Tuning a minibinder against the response regulator RegX3

The target is RegX3 from Flavobacterium, an OmpR-family response regulator of a two-component system. The sequence used here may cover only one domain.

Target sequence: MNTIPNLLIIENDTMTSDILSIILEREKFNLTIAKDGNEAISLVQKKPFDLILIAILIPPRSGLEVINYLSKNYPNIPIVALSNLADEEKTVEEAFQLGVSDFIAKPFNPNELLLRIKRLLKK

Starting design, a minibinder of 91 residues: PTEEEEEKLAFNLMVIKINATDIDENPGPGTPTNLEILLKLMELLERYINKLPDPKEAAERIARRIREDPILMKILKLAYEYREAERRAAQ

Co-folded model of the target and the binder:
């Protein structure tokens, strides 16, 4: 039977994580929010997740380090990155080289975000 | 408001505006409608404004942006009509 997907949101800004939580209520997901990379790594070690949404990337270098850890240690969990347009191309290339499954520039379309998440969950 | 605070307000408004273009889509049963999502985003905006050092000035700036944008004006009207309908149903 279809189970409720577990999503991990990695975002240090409360307003952004609140916006994401409200948008994602349009679908039935179990949402867990990590405020930084250390919390995210701790959470993935304790509980299985079906998809990871990283919104603290770009331009911070620590976001790319978290992606590297997750893709190496949890290669079957798709990672979606959200970023501002200003540093898009170089950071986009680095994120995909590290194993990100999709990349969405802010401001994002809520329907586009949901469609991309759902496509990655259909595996 | 600071430059960072202005950027967050503008981002919230942009998400509200984008969400309104899909207001008629309904997900399945047991999930909120696009209008309910829109209203929650507007409540979030109000809460953020109220945390700022000068909430009246911030609210006036947001109101000016809304008045200049026909899509945001439509959103405000829909939110008002929805809240009035809920108020009457709760009596």
């Amino acid at each position: 039977m279809n189970t409720i997907p577990n999503l991990l949101i990695i975002e240090n800004d409360t307003m952004t994580s609140d916006i994401l939580s409200i948008i994602l209520e349009r679908e039935k997901f179990n949402l867990t929010i990590a405020k930084d990379g250390n919390e995210a790594i701790s959470l993935v070690q304790k509980k299985p997740f079906d998809l990871i949404l990283i919104a603290i990337l770009i331009p911070p270098r620590s976001g790319l380090e978290v992606i590297n850890y997750l893709s190496k240690n949890y290669p079957n969990i798709p990672i979606v990155a959200l970023s501002n347009l200003a540093d898009e191309e170089k950071t986009v290339e680095e994120a995909f080289q590290l194993g990100v499954s999709d990349f969405i520039a802010k401001p994002f379309n809520p329907n586009e975000l949901l469609l991309r998440i759902k496509r990655l969950l259909k595996k | 408001p600071t430059e960072e605070e202005e950027e967050k307000l503008a981002f919230n408004l942009m998400v509200i505006k984008i969400n309104a273009t899909d207001i008629d889509e309904n997900p399945g049963p047991g999930t909120p409608t696009n209008l309910e999502i829109l209203l929650k985003l507007m409540e979030l905006l109000e809460r953020y404004i109220n945390k700022l050092p000068d909430p009246k000035e911030a609210a006036e700036r947001i109101a000016r942006r809304i008045r200049e944008d026909p899509i945001l004006m439509k959103i405000l009207k829909l939110a008002y009509e929805y809240r009035e309908a809920e108020r009457r149903a709760a009596q």

The site has two neighboring parts. A target helix presents hydrophobic Met15, Ile19 and Ile22, bordered by acidic Asp13, Asp18 and Glu25 and by basic Arg26. Beside it, the stretch from Lys106 to Asn111 offers the rings of Pro107, Phe108 and Pro110. The binder's first helix spans both parts, while its second lies along the target helix. All structures and effects on binding described here are computed estimates, and none has been measured.

Mutant 1. If the binder undergoes N12R+G30Y, its complex with the target is predicted to form far less readily. Binder Asn12, in the first helix, lies against target Met15 and Ile19, while binder Gly30 only grazes target Lys28. The mutant cannot be placed reliably on the target. A long, charged arginine may suit that hydrophobic surface poorly, but either mutation could be responsible.

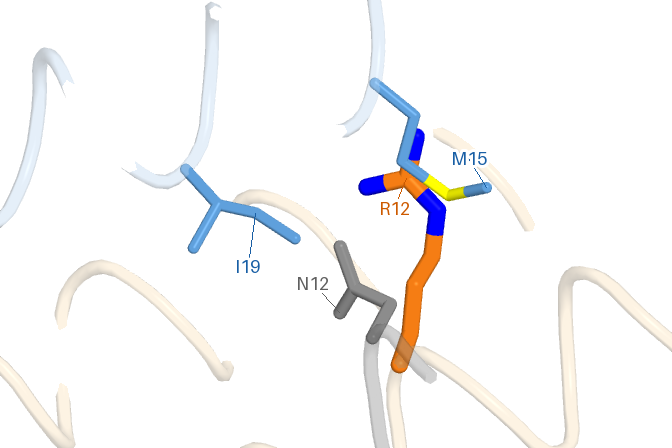
N12R beside target Met15 and Ile19, with the old side chain in gray, the new one in orange and target residues in blue. In every panel, a dashed line is a polar contact in that particular model; the text goes by what most predictions agree on, which may be fewer bonds.

Mutant 2. N50E seems to diminish predicted affinity. Asn50, in the binder's second helix, has no lasting contact with the target, and the glutamate version has no dependable modeled position. The contacts do not explain this loss.

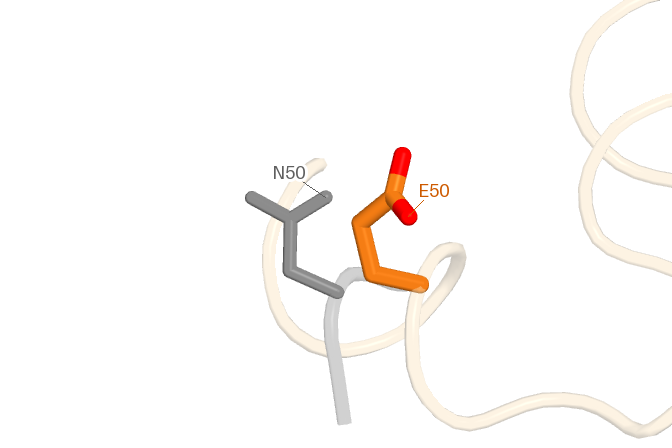
N50E, with no target residue near enough to be drawn.

Mutant 3. The computed effect of K40R on binding is detrimental. Lys40, in the binder's second helix, rests on target Ile22 and forms a salt bridge with target Glu25. Arginine keeps the charge but ends in a broader, flatter group, and how this mutant docks is uncertain. Even a conservative exchange can carry a cost.

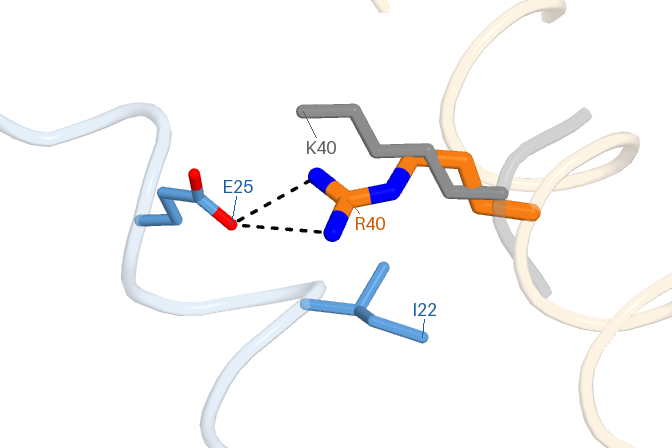
K40R with target Ile22 and Glu25.

Mutant 4. The K8H mutant is expected to bind the target less avidly than the working design. Lys8, in the binder's first helix, touches target Asp13 and Met15 and forms a salt bridge with the aspartate. Histidine still touches both but offers a hydrogen bond in place of the bridge. Since histidine is mostly neutral, the lost charge pairing is the likely cause.

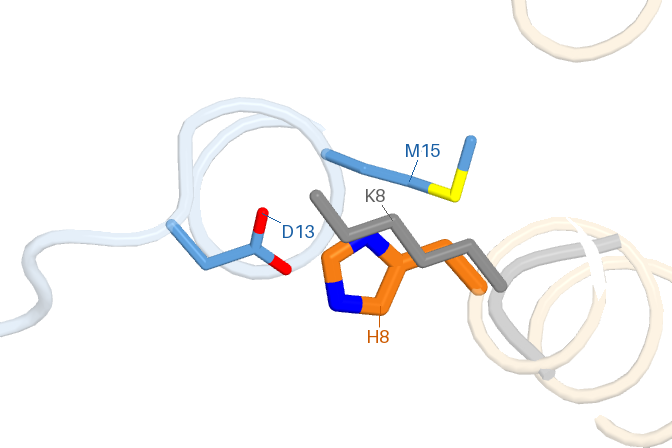
K8H next to target Asp13 and Met15.

Mutant 5. Variant F11L+D22E, modeled against the target, shows a loss in affinity. In the binder's first helix, Phe11 sits among target Ile19, Lys106, Pro107 and Phe108, while binder Asp22 hydrogen-bonds to target Asn111. No trustworthy complex emerges for the mutant. Leucine may underfill the ring's space, or the longer glutamate may misplace the hydrogen bond.

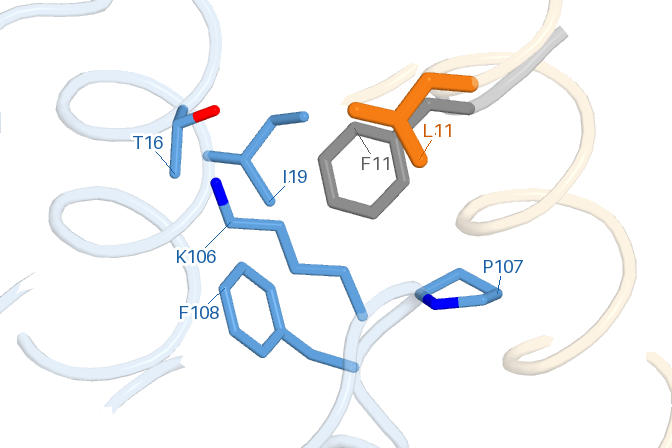
F11L among target Thr16, Ile19, Lys106, Pro107 and Phe108.

Mutant 6. Here's the takeaway for T31Q+K40W: predicted binding deteriorates sharply. Thr31, in the binder's second helix, touches target Arg26 and Lys28, and binder Lys40 pairs with target Glu25. Bulky, uncharged tryptophan cannot make that salt bridge. This is a plausible cost, though the new contacts are uncertain and T31Q may contribute.

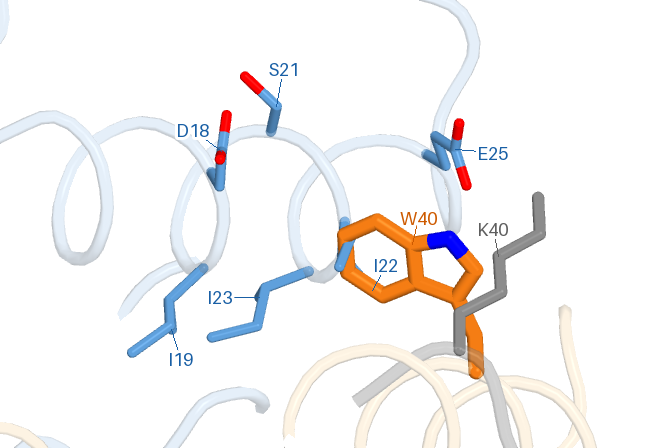
K40W laid onto the earlier design's pose, near target Asp18, Ile19, Ile22 and Glu25.

Mutant 7. With I18K+K40Q, the complex is expected to form much less readily. Ile18, in the binder's first helix, leans on target Asn109 and Pro110. The mutations put a charge beside that proline and remove the one facing target Glu25. Either could hurt, and the modeling settles on no clear arrangement.

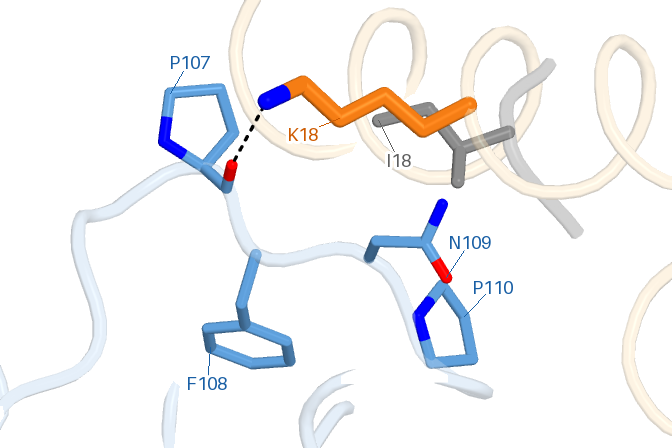
I18K beside target Pro107, Phe108, Asn109 and Pro110.

Mutant 8. M14R+D22Y seems to leave predicted affinity intact. At binder position 14, in the first helix, arginine touches target Pro107 as methionine does. Binder Tyr22 keeps the hydrogen bond to target Asn111 and also lies against it. Elsewhere, binder Asn19 gains a hydrogen bond to the backbone of target Phe108, while some packing on target Ile19, Ile22 and Phe108 is lost. These shifts may cancel, and the starting sequence remains the working design.

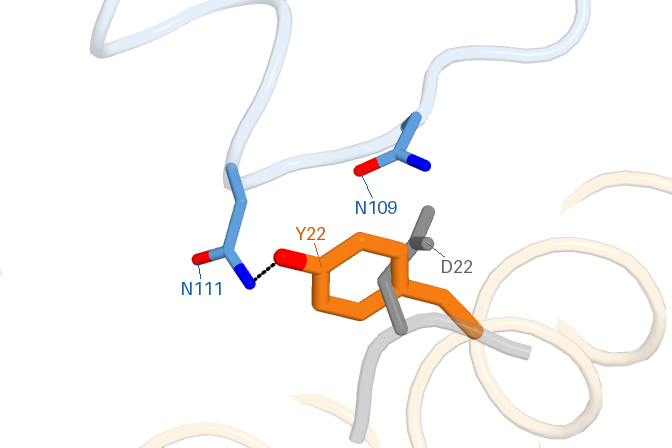
D22Y with target Asn109 and Asn111, the old binder laid onto the new pose.

Mutant 9. The predicted effect of N12L+I18F on binding is favorable. Binder Leu12 puts a hydrophobic side chain on target Ile19, though without asparagine's contact with Met15. Binder Phe18 keeps target Asn109 and trades Pro110 for Pro107 and Phe108. Binder Leu9 and Val15 pick up target Met15 and Ile23 respectively, while binder Leu41 leaves target Ile19. A better match of nonpolar surfaces probably helps, but neither mutation can be credited alone. Both enter the working design.

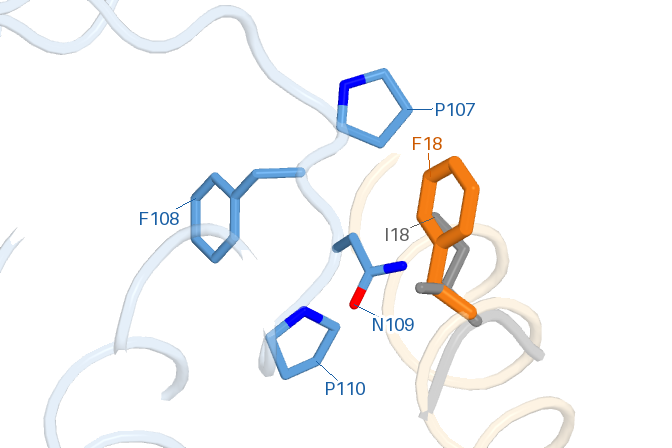
I18F with target Pro107, Phe108, Asn109 and Pro110.

Mutant 10. The E25D+Y48F mutant is predicted to bind about as well as the working design. Binder position 25 makes no stable target contact with either side chain. In the working design, Tyr48 of the second helix touches target Met15 and hydrogen-bonds to its backbone and to target Asp18. Phenylalanine keeps only the packing, which suggests that the hydroxyl's bonds add little overall. Neither mutation is kept.

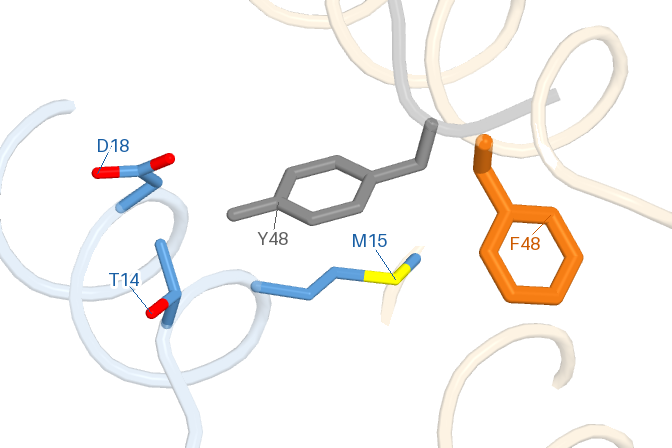
Y48F near target Thr14, Met15 and Asp18.

Mutant 11. Variant K40R+Y48M gives a loss in computed affinity. Binder Arg40 retains lysine's contacts with target Ile22 and Glu25. Binder Met48 stays on target Met15 but lacks tyrosine's hydrogen bonds. Farther away, binder Phe11 loses target Lys106 and binder Phe18 loses target Phe108. Looser packing may contribute, but the cost cannot be assigned to one mutation.

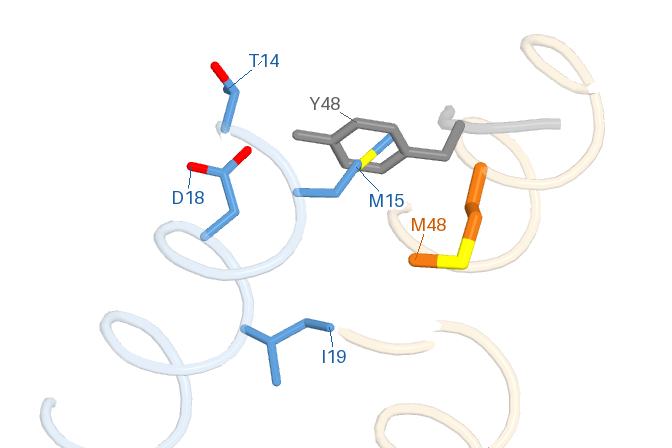
Y48M with target Thr14, Met15, Asp18 and Ile19.

Mutant 12. The takeaway for K40R+Y48K is that predicted binding improves greatly. Binder Arg40 again contacts target Ile22 and Glu25, while binder Lys48 lies on target Met15 and forms a salt bridge with Asp18. Among other shifts, binder Phe11 reaches target Thr16, binder Val15 exchanges target Ile23 for Pro110, and binder Asp22 hydrogen-bonds to target Asn109. This mutant differs from the previous one only at position 48, so lysine accounts for the gap between them. Its carbon chain plausibly suits the methionine while its charged tip suits the aspartate. Both mutations are carried forward, although K40R has shown no benefit of its own.

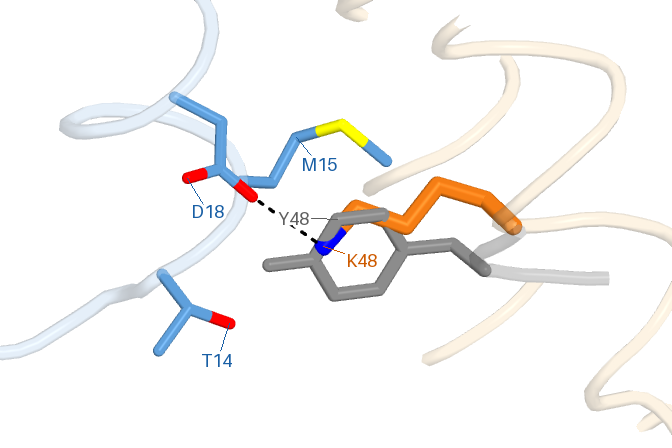
Y48K near target Thr14, Met15 and Asp18.

Mutant 13. If the binder takes on F11E, the complex is predicted to form less readily. Binder Phe11 now touches target Met15, Thr16 and Ile19 on one side and Lys106, Pro107 and Phe108 on the other. Glutamate retains only Lys106 and Pro107, with no salt bridge to the lysine. A large nonpolar ring appears better able to join the two parts of the site.

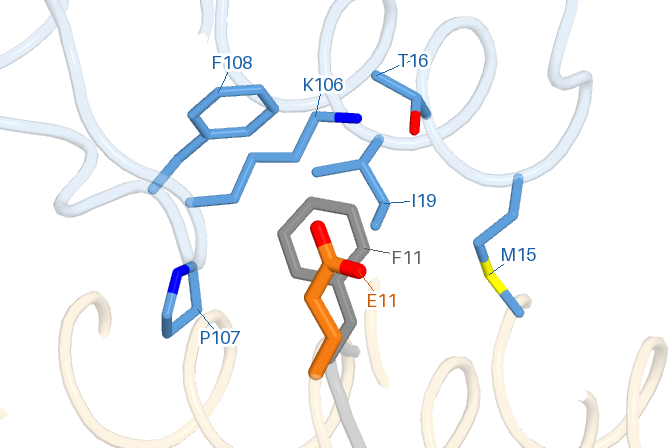
F11E among target Met15, Thr16, Ile19, Lys106, Pro107 and Phe108.

Mutant 14. K48H seems to diminish modeled affinity severely. Binder His48 still touches target Met15, but the salt bridge with target Asp18 disappears, as do the contacts of binder Phe11 with target Thr16 and binder Val15 with target Pro110. This single mutation supports the idea that position 48 benefits from a full positive charge, which tyrosine, phenylalanine, methionine and usually histidine lack.

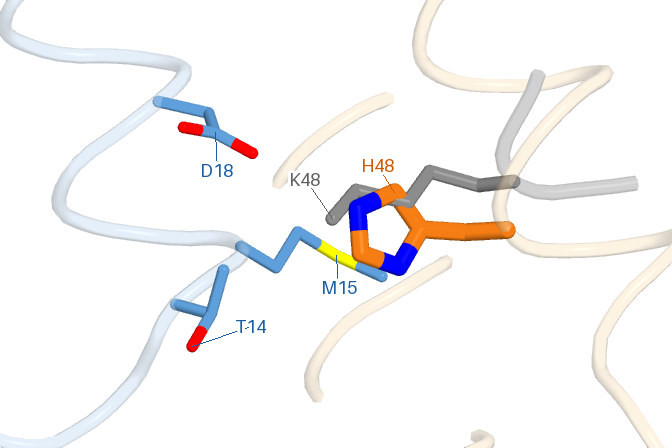
K48H beside target Thr14, Met15 and Asp18.

Mutant 15. The expected effect of L44T on binding is strongly detrimental. Leu44, in the binder's second helix, nestles against Asp18, Ile19 and Ile22 of the target helix. The mutant yields no convincing placement. Threonine is shorter, more polar and less favorable in a helix, so it may cover this patch poorly or unsettle the binder itself.

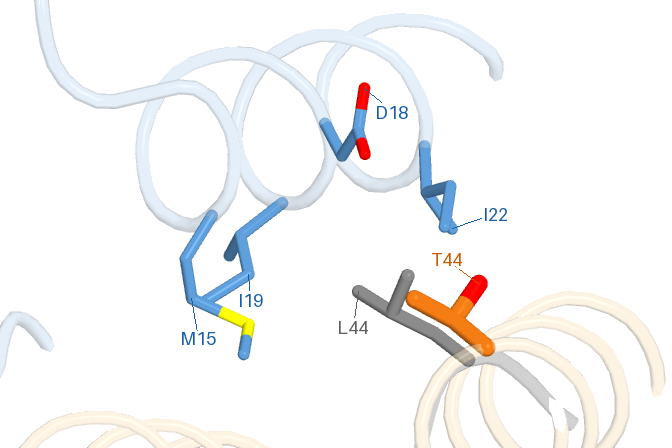
L44T with target Met15, Asp18, Ile19 and Ile22.

Mutant 16. The F18K mutant is predicted to bind far less avidly than the working design. Binder Phe18 covers target Pro107, Phe108 and Asn109, whereas lysine reaches only Pro107. Binder Asp22 also loses its hydrogen bond to target Asn109. This loop seems to prefer a broad nonpolar face to a thin, charged chain, consistent with mutant 7, which also places lysine here.

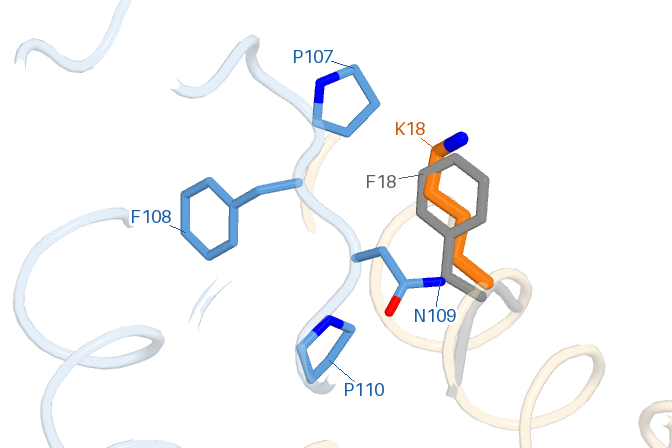
F18K next to target Pro107, Phe108, Asn109 and Pro110.

Mutant 17. Variant F11I+L41D, modeled against the target, shows a large loss in affinity. Binder Phe11 gives up its widely connected ring, and Leu41, which touches target Ile22 from the binder's second helix, becomes a short acid. The mutant's position on the target is unresolved. Reduced packing and a charge facing hydrophobic surface are both plausible causes.

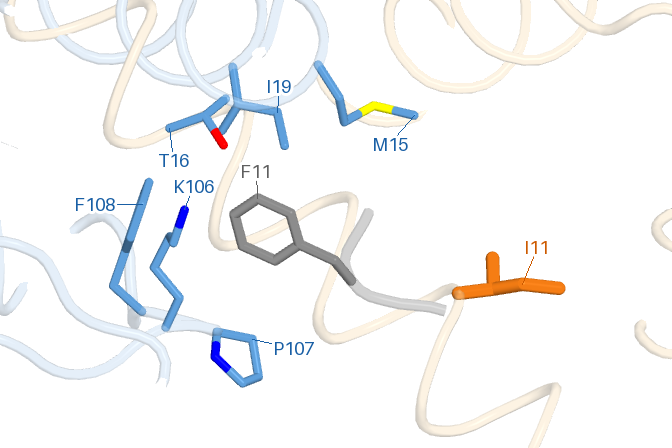
F11I laid onto the earlier design's pose, among target Met15, Thr16, Ile19, Lys106, Pro107 and Phe108.

Mutant 18. Here's the takeaway for N19L: predicted binding improves. In the working design, Asn19 of the first helix only brushes target Pro110. Leucine settles against that ring, although binder Val15 loses touch with target Ile19. Replacing a polar amide with a hydrocarbon side chain probably suits the nonpolar proline, and the mutation is kept.

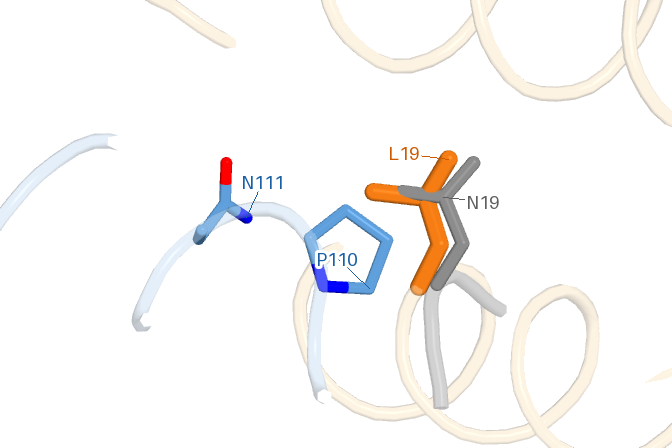
N19L beside target Pro110 and Asn111.

The best design overall is mutant 18, which carries N12L+I18F+N19L+K40R+Y48K. It is predicted to bind far better than the starting design, and its interface is modeled with confidence.

Final sequence: PTEEEEEKLAFLLMVIKFLATDIDENPGPGTPTNLEILLRLMELLERKINKLPDPKEAAERIARRIREDPILMKILKLAYEYREAERRAAQ

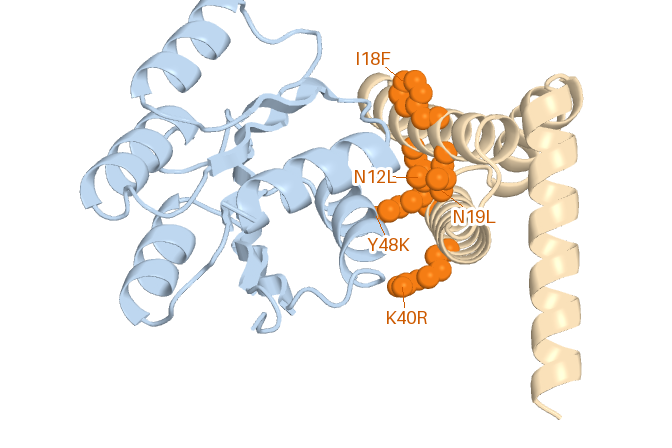
The whole final complex, with the target in pale blue, the binder in pale orange and side chains that differ from the start as orange spheres.

Against this target, the predictions favor a hydrophobic center with matched charges around it. On the binder's first helix, they favor an aromatic Phe11 linking the two parts of the site, Phe18 over the target loop from Pro107 to Asn109, and a nonpolar Leu19 against target Pro110. Binder Leu12, Leu41 and Leu44 together cover target Met15, Ile19 and Ile22, though of these leucines only Leu44 is tested alone.

At the edge, the predictions favor lysines at binder positions 8 and 48, paired with target Asp13 and Asp18, and histidine is a poor substitute at either. Position 40 is less clear: both mutants that remove its charge fare badly, but each has a second mutation, and in the final model binder Arg40 touches target Ile22 without the bridge to Glu25. That model also pairs binder Glu36 with target Arg26, and binder Asp22 with target Asn109 and Asn111. Binder positions 14 and 22 appear to tolerate some change. The mutations to avoid are those that strip the charges facing the target's aspartates, or that put charged or small polar side chains into the hydrophobic center, most clearly at binder positions 11, 18 and 44.